# Improving a Minibinder Against Tropinone Reductase

The target is tropinone reductase from Mesangiospermae, possibly a single domain of it, and the binder is a 65-residue minibinder.

Target sequence: MLSTGAINQLTKNLACEWAKDNIRSNAVAPWYIKTSMVEQVLSNKDYLQEVYDRTPLGRLGEPSEVSSLVGFLCLPASSYITGQIICVDGGMSVNGFYPHHD

Starting binder sequence: GESVDVELRESEIEAVRLPSGRPLPLFLQRGPGRDAVLVWVVPEGDVPLRIERLSPTRFRIEILQ

The two are predicted to dock like this:
């Protein structure tokens, strides 16, 4: 996706540039997260099934599954993590296997 | 476009907002001294941003439209 590249590159650039100042920079990239707006868009069951088929975990993410990672990345326990783009996407971004069922 | 200046001070985790109240896709926690943690949340669409270090304890985020 064209739009995700700008923030991804910014994340990496800041991580490198500001490491000397003890500043970490990471990104969280969510896929379909269960919100009222996404549920309305996916009320079309063909559309919803396509999302499930593309997502190895076969479901939408929960908002807490995104916010928990944001919180973790702010903790000392993650202090060696910087410059990373971490997908919270049920495996969608690494799903190179789309069954072709024609 | 619209911008906000952010001061690096010890604080809770906070969502960054423009003066208009419009949220940016960034969460920030400030640590002791100059330490900070930036966590970006990548939106589906592109939000072109410029970030500039103003001083050891301050930076500016501008949305470029």
């Amino acid at each position: 996706m064209l739009s995700t590249g700008a923030i991804n590159q910014l994340t990496k650039n800041l991580a490198c540039e500001w490491a000397k100042d003890n500043i970490r920079s990471n990104a969280v990239a969510p896929w379909y997260i269960k919100t009222s707006m996404v549920e309305q868009v996916l009320s079309n069951k063909d559309y919803l099934q396509e999302v499930y088929d593309r997502t190895p975990l076969g479901r939408l993410g929960e908002p807490s599954e995104v916010s928990s990672l944001v919180g973790f990345l702010c903790l000392p326990a993650s202090s060696y993590i910087t410059g990373q783009i971490i997908c919270v996407d049920g495996g969608m971004s690494v799903n190179g296997f789309y069954p072709h069922h024609d | 476009g619209e911008s906000v200046d952010v001061e690096l001070r010890e604080s809770e985790i906070e969502a960054v907002r423009l003066p208009s109240g419009r949220p940016l896709p960034l969460f920030l926690q400030r640590g002791p001294g100059r330490d900070a943690v930036l966590v970006w949340v990548v939106p589906e669409g592109d939000v072109p941003l410029r970030i500039e270090r103003l001083s050891p304890t301050r930076f500016r985020i501008e949305i470029l439209q």

All structures here are models, and every effect on binding was predicted by scoring those modelled interfaces, not measured.

1. What happens to the starting binder, the first parent, with p.Phe27Met/p.Val41Leu/p.Arg53Tyr, swaps on strands 2, 3 and 4? The mutant is predicted to impair binding, so the parent stays. In the parent, Phe27 packs against target Val70, Val41 against Pro30, and Arg53 against Trp18 and Asp21, with a salt bridge to Asp21. The mutant's own contacts can't be modelled with confidence. Tyrosine cannot replace arginine's positive charge, a likely cost, though three swaps came together.

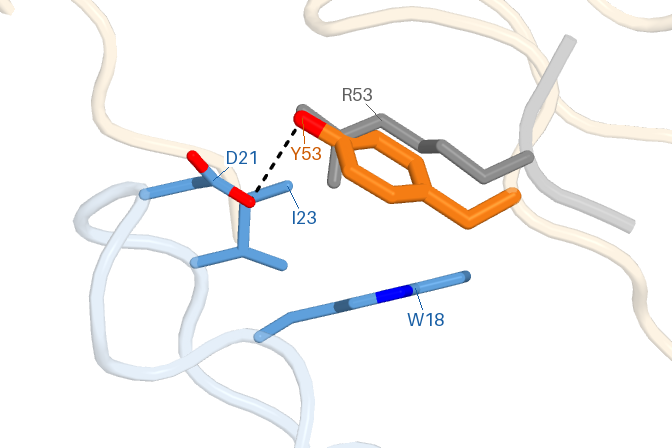
The p.Arg53Tyr swap near target Trp18, Asp21 and Ile23, with the old side chain gray, the new one orange and target residues blue. Dashes in these pictures mark polar contacts in a single prediction; some don't hold up in repeat predictions, and the text doesn't count them.

2. Would a larger side chain suit the middle of strand 3, as in p.Val39Tyr? This swap is computed to be unfavorable, and the parent is kept. Val39 sits against target Val70 and Leu73, two greasy side chains. The model does not place Tyr39 reliably, but tyrosine is bulkier and more polar than valine, which probably suits this spot less well.

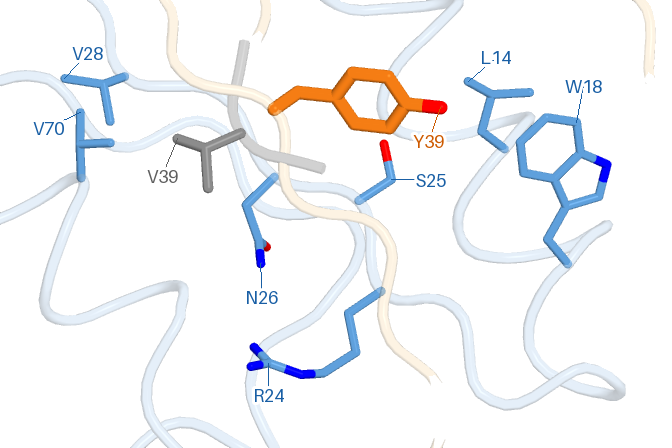
The p.Val39Tyr swap laid onto the earlier design's pose, near target Val70, Asn26 and Val28.

3. On strand 2, Gln29 rests against target Cys74. Can proline take its place, as p.Gln29Pro? The modelled interaction gets weaker, so the parent is unchanged. No reliable position for Pro29 emerges, so the fate of the Cys74 contact is unknown. Proline generally fits poorly within a strand, which may be the reason.

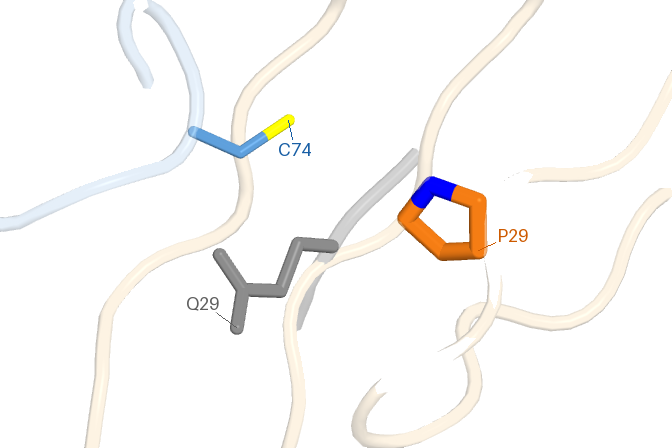
The p.Gln29Pro swap beside target Cys74.

4. Val42 lies in the loop just after strand 3. What does a long, charged side chain do there, in p.Val42Lys? The modelled interaction gets much stronger, and this mutant becomes the new parent. Val42 packed on target Ala29 and shared a backbone hydrogen bond with Val28. Lys42 keeps both, and adds packing on Ile7 and Asn8 plus a hydrogen bond to Asn8. The longer, polar side chain probably accounts for the gain, since nothing else was swapped.

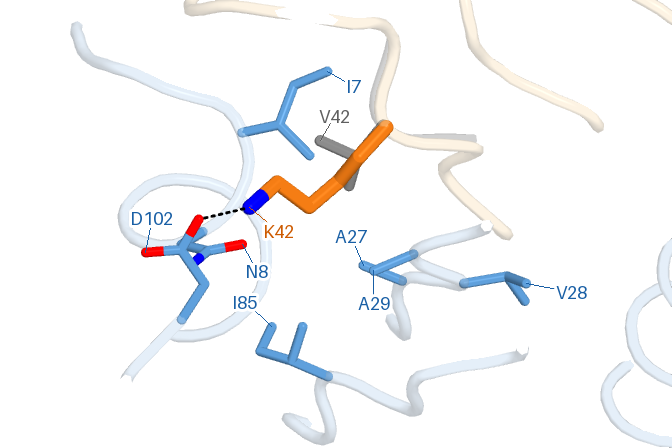
The p.Val42Lys swap near target Ile7, Asn8, Val28 and Ala29.

5. With Lys42 in place, how does the parent take p.Asp35Glu/p.Leu38Glu/p.Leu49Ile, two swaps on strand 3 and one on strand 4? Together they are predicted to impair binding severely, and are dropped. Asp35 only grazed target Asp21 and Asn22; Leu38 paired through its backbone with Arg24 and Asn26; Leu49 paired with Gly5 and packed on Leu10. The new contacts are unclear. Putting a charge in place of greasy Leu38 may hurt, but no swap was tested alone.

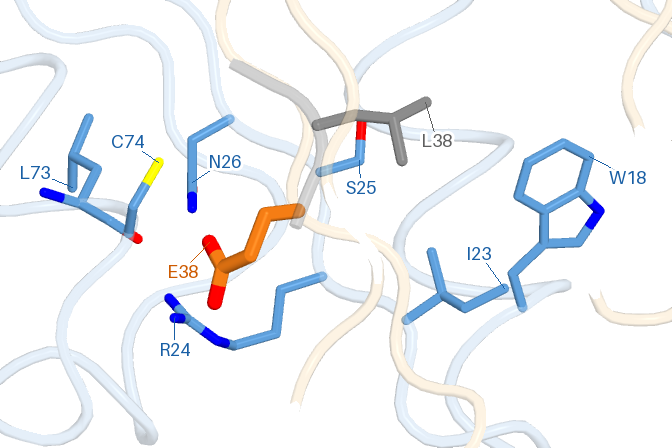
The p.Leu38Glu swap laid onto the earlier design's pose, near target Arg24, Ser25 and Asn26.

6. Can p.Arg53Met/p.Phe59Tyr, on strands 4 and 5, hold the area around target Trp18? The pair is computed to be highly unfavorable, and the parent remains. Arg53 packed on Trp18, formed a salt bridge with Asp21 and paired through its backbone with Met1, while Phe59 also packed on Trp18. The mutant's contacts are uncertain. Methionine has no charge to offer Asp21, a plausible part of the loss.

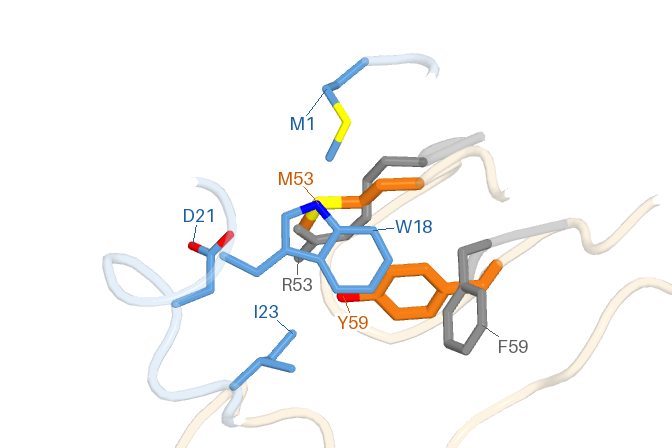
The p.Arg53Met/p.Phe59Tyr swaps laid onto the earlier design's pose, near target Met1, Trp18, Asp21 and Ile23.

7. What if the changes look milder: p.Phe27Tyr/p.Gln29Glu on strand 2, with p.Leu49Phe on strand 4? The modelled interaction gets much weaker, so none is carried forward. Yet Tyr27 still packs on target Val70, Glu29 still meets Cys74, and Phe49 keeps its backbone pairing with Gly5 while trading Leu10 for Ile7. These contacts do not explain so large a drop.

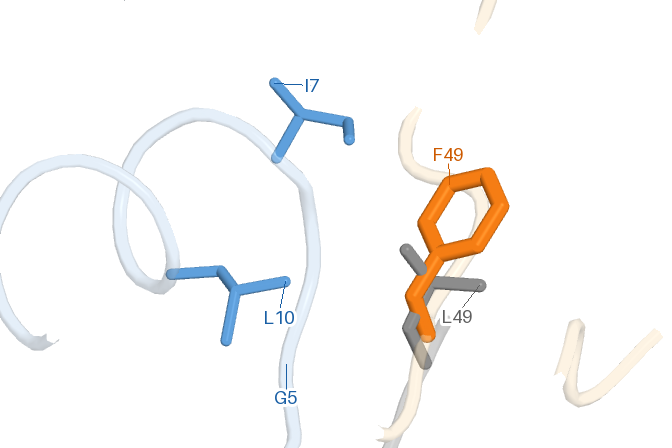
The p.Leu49Phe swap near target Gly5, Ile7 and Leu10.

8. Consider p.Trp40Leu/p.Lys42Pro/p.Glu52Arg, which alters strand 3, the loop after it and strand 4. Does the interface survive? It is predicted to bind far less well, and the parent stands. Leu40 keeps target Ile7 and Ala27 but loses Thr11, Leu14 and the hydrogen bond to Ser25. Pro42 keeps only Ile7, giving up Asn8, Ala29 and the pairing with Val28. Arg52 no longer holds Leu2. Leucine is smaller than tryptophan and proline cannot replace lysine's polar reach, so both may contribute.

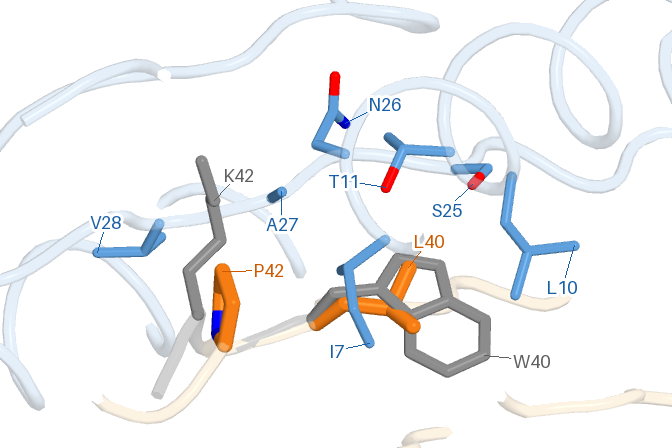
The p.Trp40Leu/p.Lys42Pro swaps near target Ile7, Leu10, Thr11 and Ser25.

9. Two arginines, on strands 3 and 4, each form a salt bridge with target Asp21. What follows from p.Arg34Asn/p.Arg53Asn? This mutant is computed to be strongly unfavorable, and the parent is retained. Asn34 has no steady contact. Asn53 still packs on Trp18 and pairs with Met1, but both salt bridges are gone. Losing two positive charges opposite Asp21 is a likely reason, though the swaps cannot be ranked against each other.

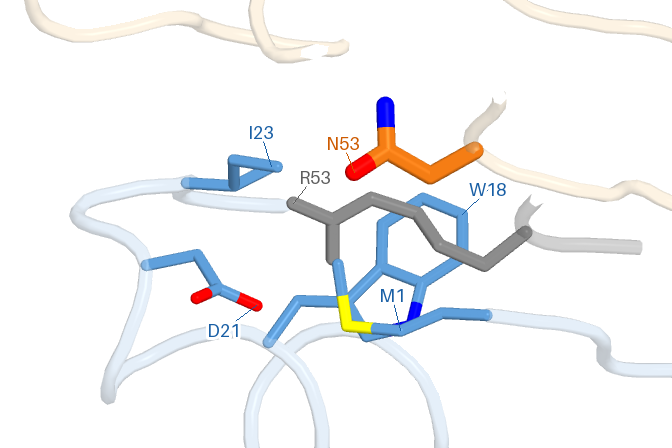
The p.Arg53Asn swap near target Met1, Trp18, Asp21 and Ile23.

10. How would three greasy positions respond to p.Ile13Glu/p.Ile51His/p.Phe59Ile, in a loop and on strands 4 and 5? Predicted binding drops sharply, and the parent does not change. Glu13 loses target Cys74. His51 keeps Leu10 but loses Leu14, Trp18 and its pairing with Ser3. Ile59 holds Trp18 and adds Leu14. Charge and polarity at positions 13 and 51 probably suit these greasy neighbors poorly, though the shares are unknown.

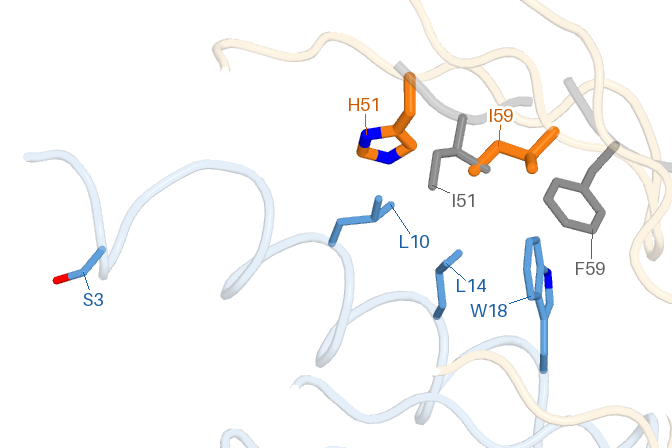
The p.Ile51His/p.Phe59Ile swaps near target Ser3, Leu10, Leu14 and Trp18.

11. Suppose Asp35 on strand 3 loses its charge and Phe59 on strand 5 its ring: p.Asp35Asn/p.Phe59Leu. Better or worse? The modelled interaction gets weaker, and the parent is kept. Asp35 had only grazed target Asp21 and Asn22; Asn35 still grazes Asn22. Leu59 still packs on Trp18, while unchanged Ile51 loses Leu14. These small shifts explain little.

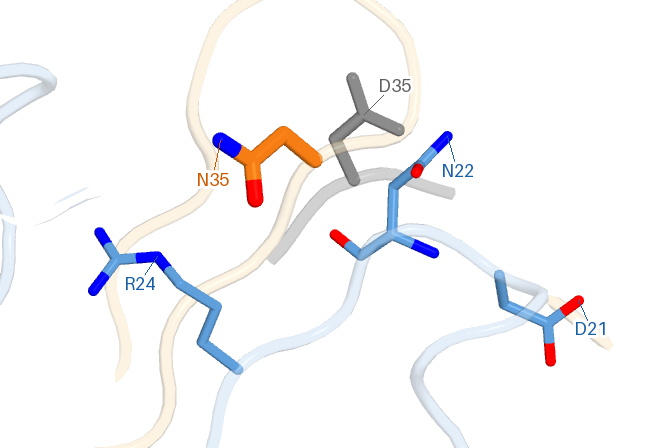
The p.Asp35Asn swap near target Asp21, Asn22 and Arg24.

12. Position 39 has been tried with something larger; what about almost nothing, in p.Arg34Ile/p.Val39Gly on strand 3? The mutant is predicted to impair binding greatly, so the parent holds. Ile34 swaps the salt bridge with target Asp21 for packing on Ser79. Gly39 loses Val70 and Leu73, gaining only a backbone hydrogen bond with Asn26. Lost charge and lost greasy bulk could each matter.

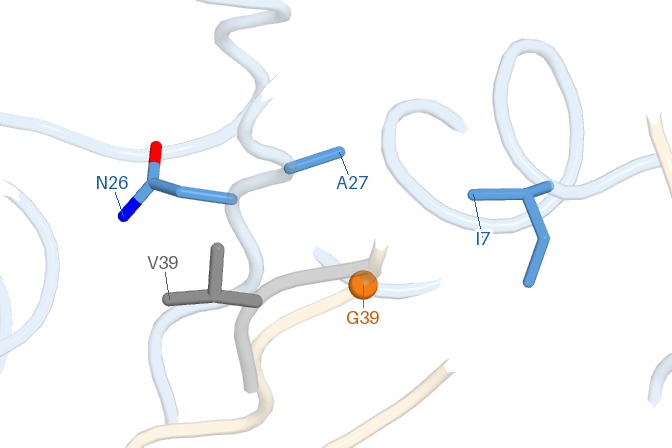
The p.Val39Gly swap, with the old binder laid onto the new pose, near target Ile7, Asn26 and Ala27.

13. Does a big aromatic ring help at position 36 on strand 3, in p.Ala36Phe/p.Asp46Pro, where the second swap sits in a loop? The pair is computed to be neutral, and the parent is kept. Phe36 preserves the backbone pairing with target Asn22 and Arg24 and the packing on Ile23. Pro46 loses a faint touch on Ala6, while Asp35 gains a salt bridge with Arg24. So little net change in contacts fits the flat result.

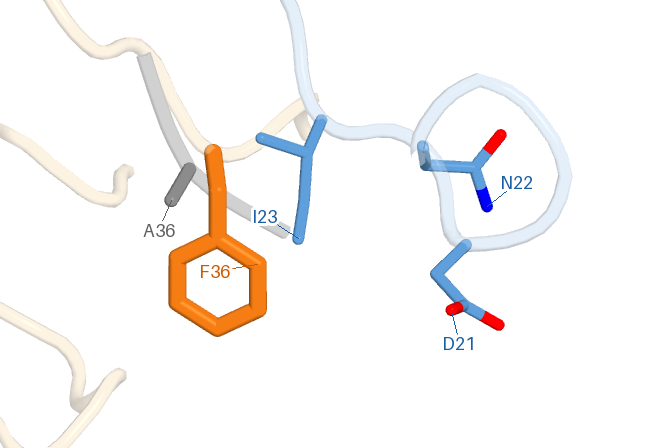
The p.Ala36Phe swap near target Asp21, Asn22 and Ile23.

14. What becomes of two greasy positions on strands 3 and 4 under p.Val37Tyr/p.Ile51Ser? The modelled interaction becomes far weaker, and neither swap is adopted. Val37 packed on target Arg24 and Cys74; Ile51 packed on Leu10, Leu14 and Trp18 and paired with Ser3. The new positions are not modelled reliably. Serine is small and polar, probably a poor filler among those greasy residues, but the pair cannot be separated.

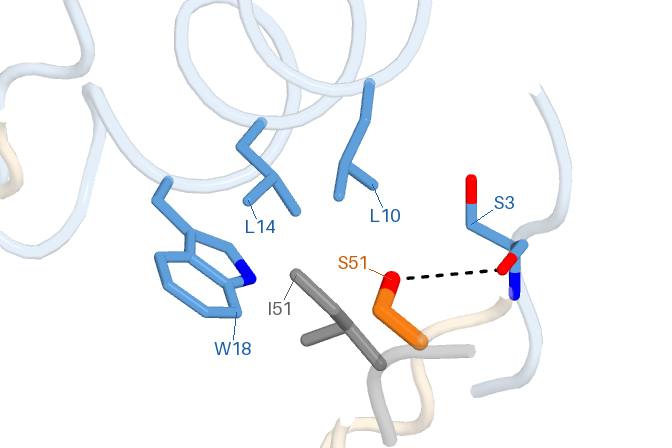
The p.Ile51Ser swap near target Ser3, Leu10, Leu14 and Trp18.

15. Would a smaller aromatic do at position 40 on strand 3, paired with a strand 4 change, in p.Trp40Phe/p.Leu49His? Together they are predicted to impair binding badly, and the parent stays. Phe40 loses the hydrogen bond to target Ser25, yet keeps Ile7, Thr11, Leu14 and Ala27 and adds Leu10. His49 loses Leu10 and its pairing with Gly5, touching Ile7 instead. Polar histidine may be the poorer fit, but this mutant alone cannot say.

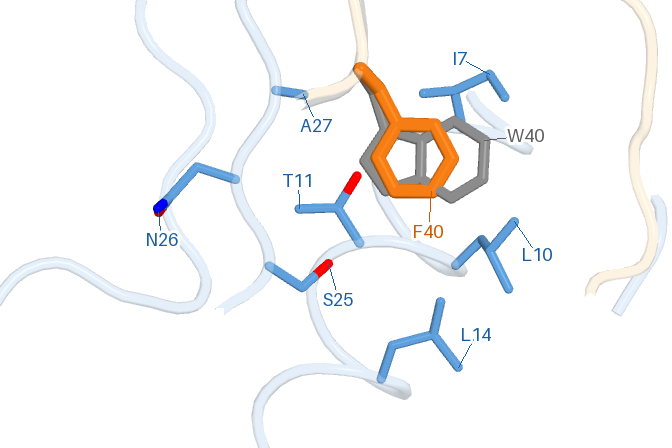
The p.Trp40Phe swap near target Ile7, Leu10, Leu14 and Ser25.

16. Two acidic residues at the edge, one in a loop and one on strand 4, become p.Asp46Ser/p.Glu52Tyr. Does it matter? The mutant is computed to be very unfavorable, and is set aside. Ser46 grazes target Ile7 where Asp46 grazed Ala6, and Tyr52 loses the packing on Leu2. Such modest losses do not account for the size of the drop.

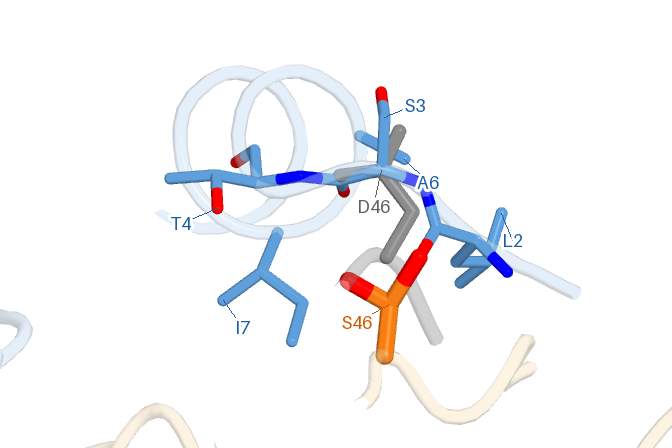
The p.Asp46Ser swap near target Leu2, Ser3, Ala6 and Ile7.

17. What if phenylalanine returns at position 40 with different partners on strand 3, in p.Asp35Arg/p.Ala36Ile/p.Trp40Phe? The trio is predicted to improve binding, and all three swaps join Lys42 in the new parent. Arg35 packs on target Asn22; Ile36 keeps Ala36's pairing with Asn22 and Arg24 and its packing on Ile23. Phe40 again trades the Ser25 hydrogen bond for Leu10. Replacing a negative charge near Asp21 with a positive one may help, but the gain belongs to the trio.

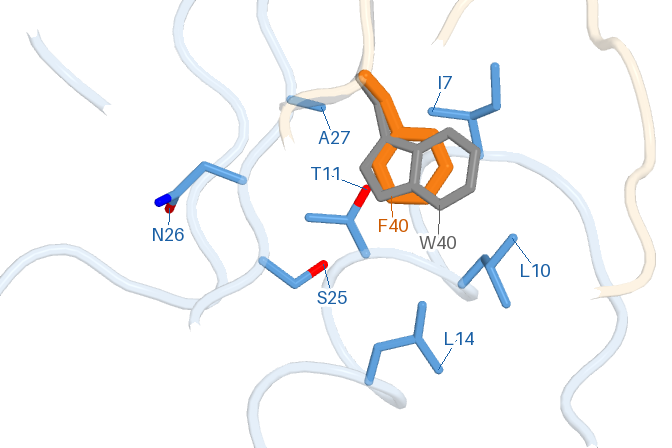
The p.Trp40Phe swap, made alongside two others, near target Ile7, Leu10, Leu14 and Ser25.

18. Can this new parent accept larger rings on strand 3 and a neutral residue on strand 4, in p.Ile36Tyr/p.Val37Phe/p.Arg53Asn? The modelled interaction gets much weaker, so the parent stands. Ile36 packed on target Ile23, Val37 on Cys74, and Arg53 on Trp18, Asp21 and Ile23, with its salt bridge to Asp21. The mutant's contacts are unresolved. Losing arginine's charge is again a plausible cost, shared with two untested swaps.

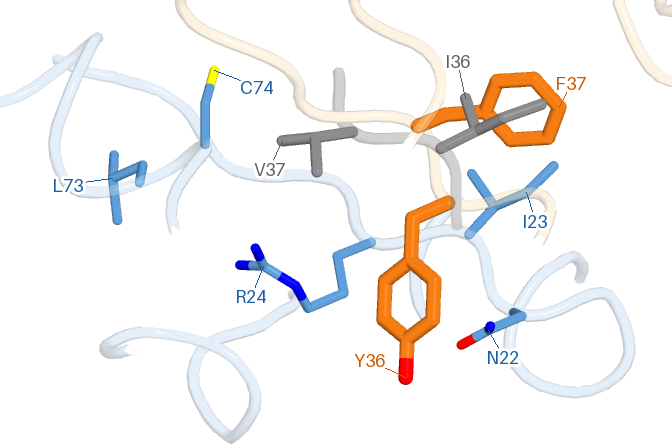
The p.Ile36Tyr/p.Val37Phe swaps laid onto the earlier design's pose, near target Asn22, Ile23, Leu73 and Cys74.

19. Asparagine at position 34 appeared before, beside a change at Arg53. How does it fare with Arg53 intact, in p.Arg34Asn/p.Pro43Gln, on strand 3 and in the following loop? The pair is computed to be favorable, and becomes the parent. In this background Arg34 only grazed target Asp21 and Asn22, without a salt bridge, and Asn34 does the same. Gln43 loses a faint touch on Ile7. Elsewhere Ile51 gains Leu14 and Phe59 gains Ile23, while some backbone bonds disappear. With little charge pairing left to lose at position 34, the swap may be cheap, but the contacts do not clearly explain the gain.

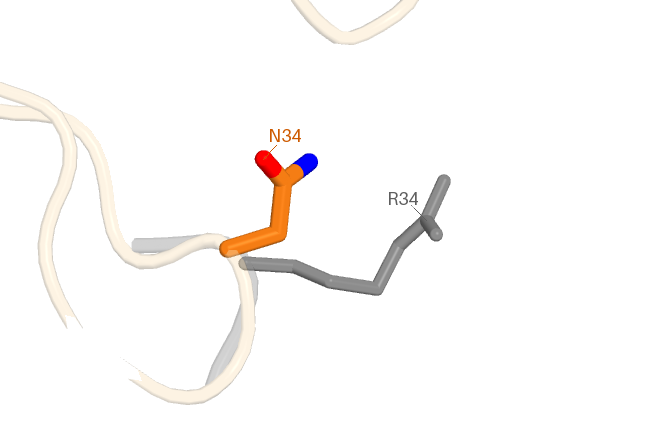
The p.Arg34Asn swap, with no target residue close enough to be drawn.

This last parent is the best design overall, with predicted binding far better than the start's. It carries p.Arg34Asn/p.Asp35Arg/p.Ala36Ile/p.Trp40Phe/p.Val42Lys/p.Pro43Gln.

Final binder sequence: GESVDVELRESEIEAVRLPSGRPLPLFLQRGPGNRIVLVFVKQEGDVPLRIERLSPTRFRIEILQ

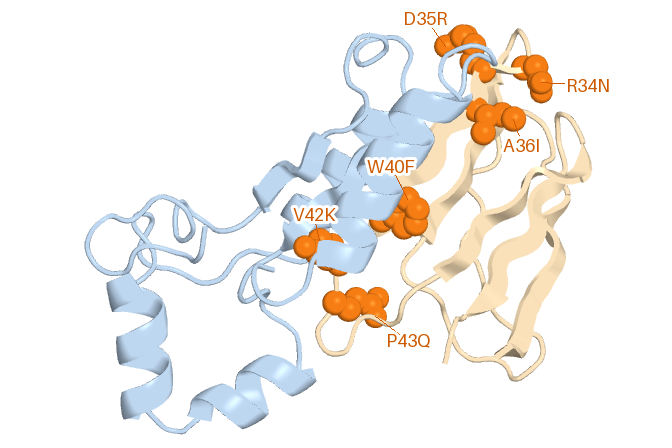
The whole final complex, with the target pale blue, the binder pale orange and the side chains that differ from the start shown as orange spheres.

What does this target want from a binder? The predictions favor a strand 3 that pairs through its backbone with target Asn22, Arg24, Asn26 and Val28, and carries greasy side chains. Position 39 favors valine: tyrosine alone was unfavorable, and glycine failed in a pair. Position 40 favors an aromatic ring over leucine, though phenylalanine's result depended on its partners. Isoleucine at 36 came with a gain, while valine at 37 and leucine at 38 were never bettered.

The clearest single lesson is lysine at 42, which reaches target Asn8. At 53, arginine faces Asp21, and every mutant that replaced it lost ground, always alongside other swaps. Arginine at 35 and asparagine at 34 arrived within favorable groups, so their own shares are unknown.

Around target Leu10, Leu14 and Trp18, the predictions favor isoleucine at 51 and phenylalanine at 59. Near Cys74, they favor keeping isoleucine at 13 and glutamine at 29. What to avoid is proline at 29, and probably also charged or polar side chains at the greasy positions and the loss of positive charge at 53.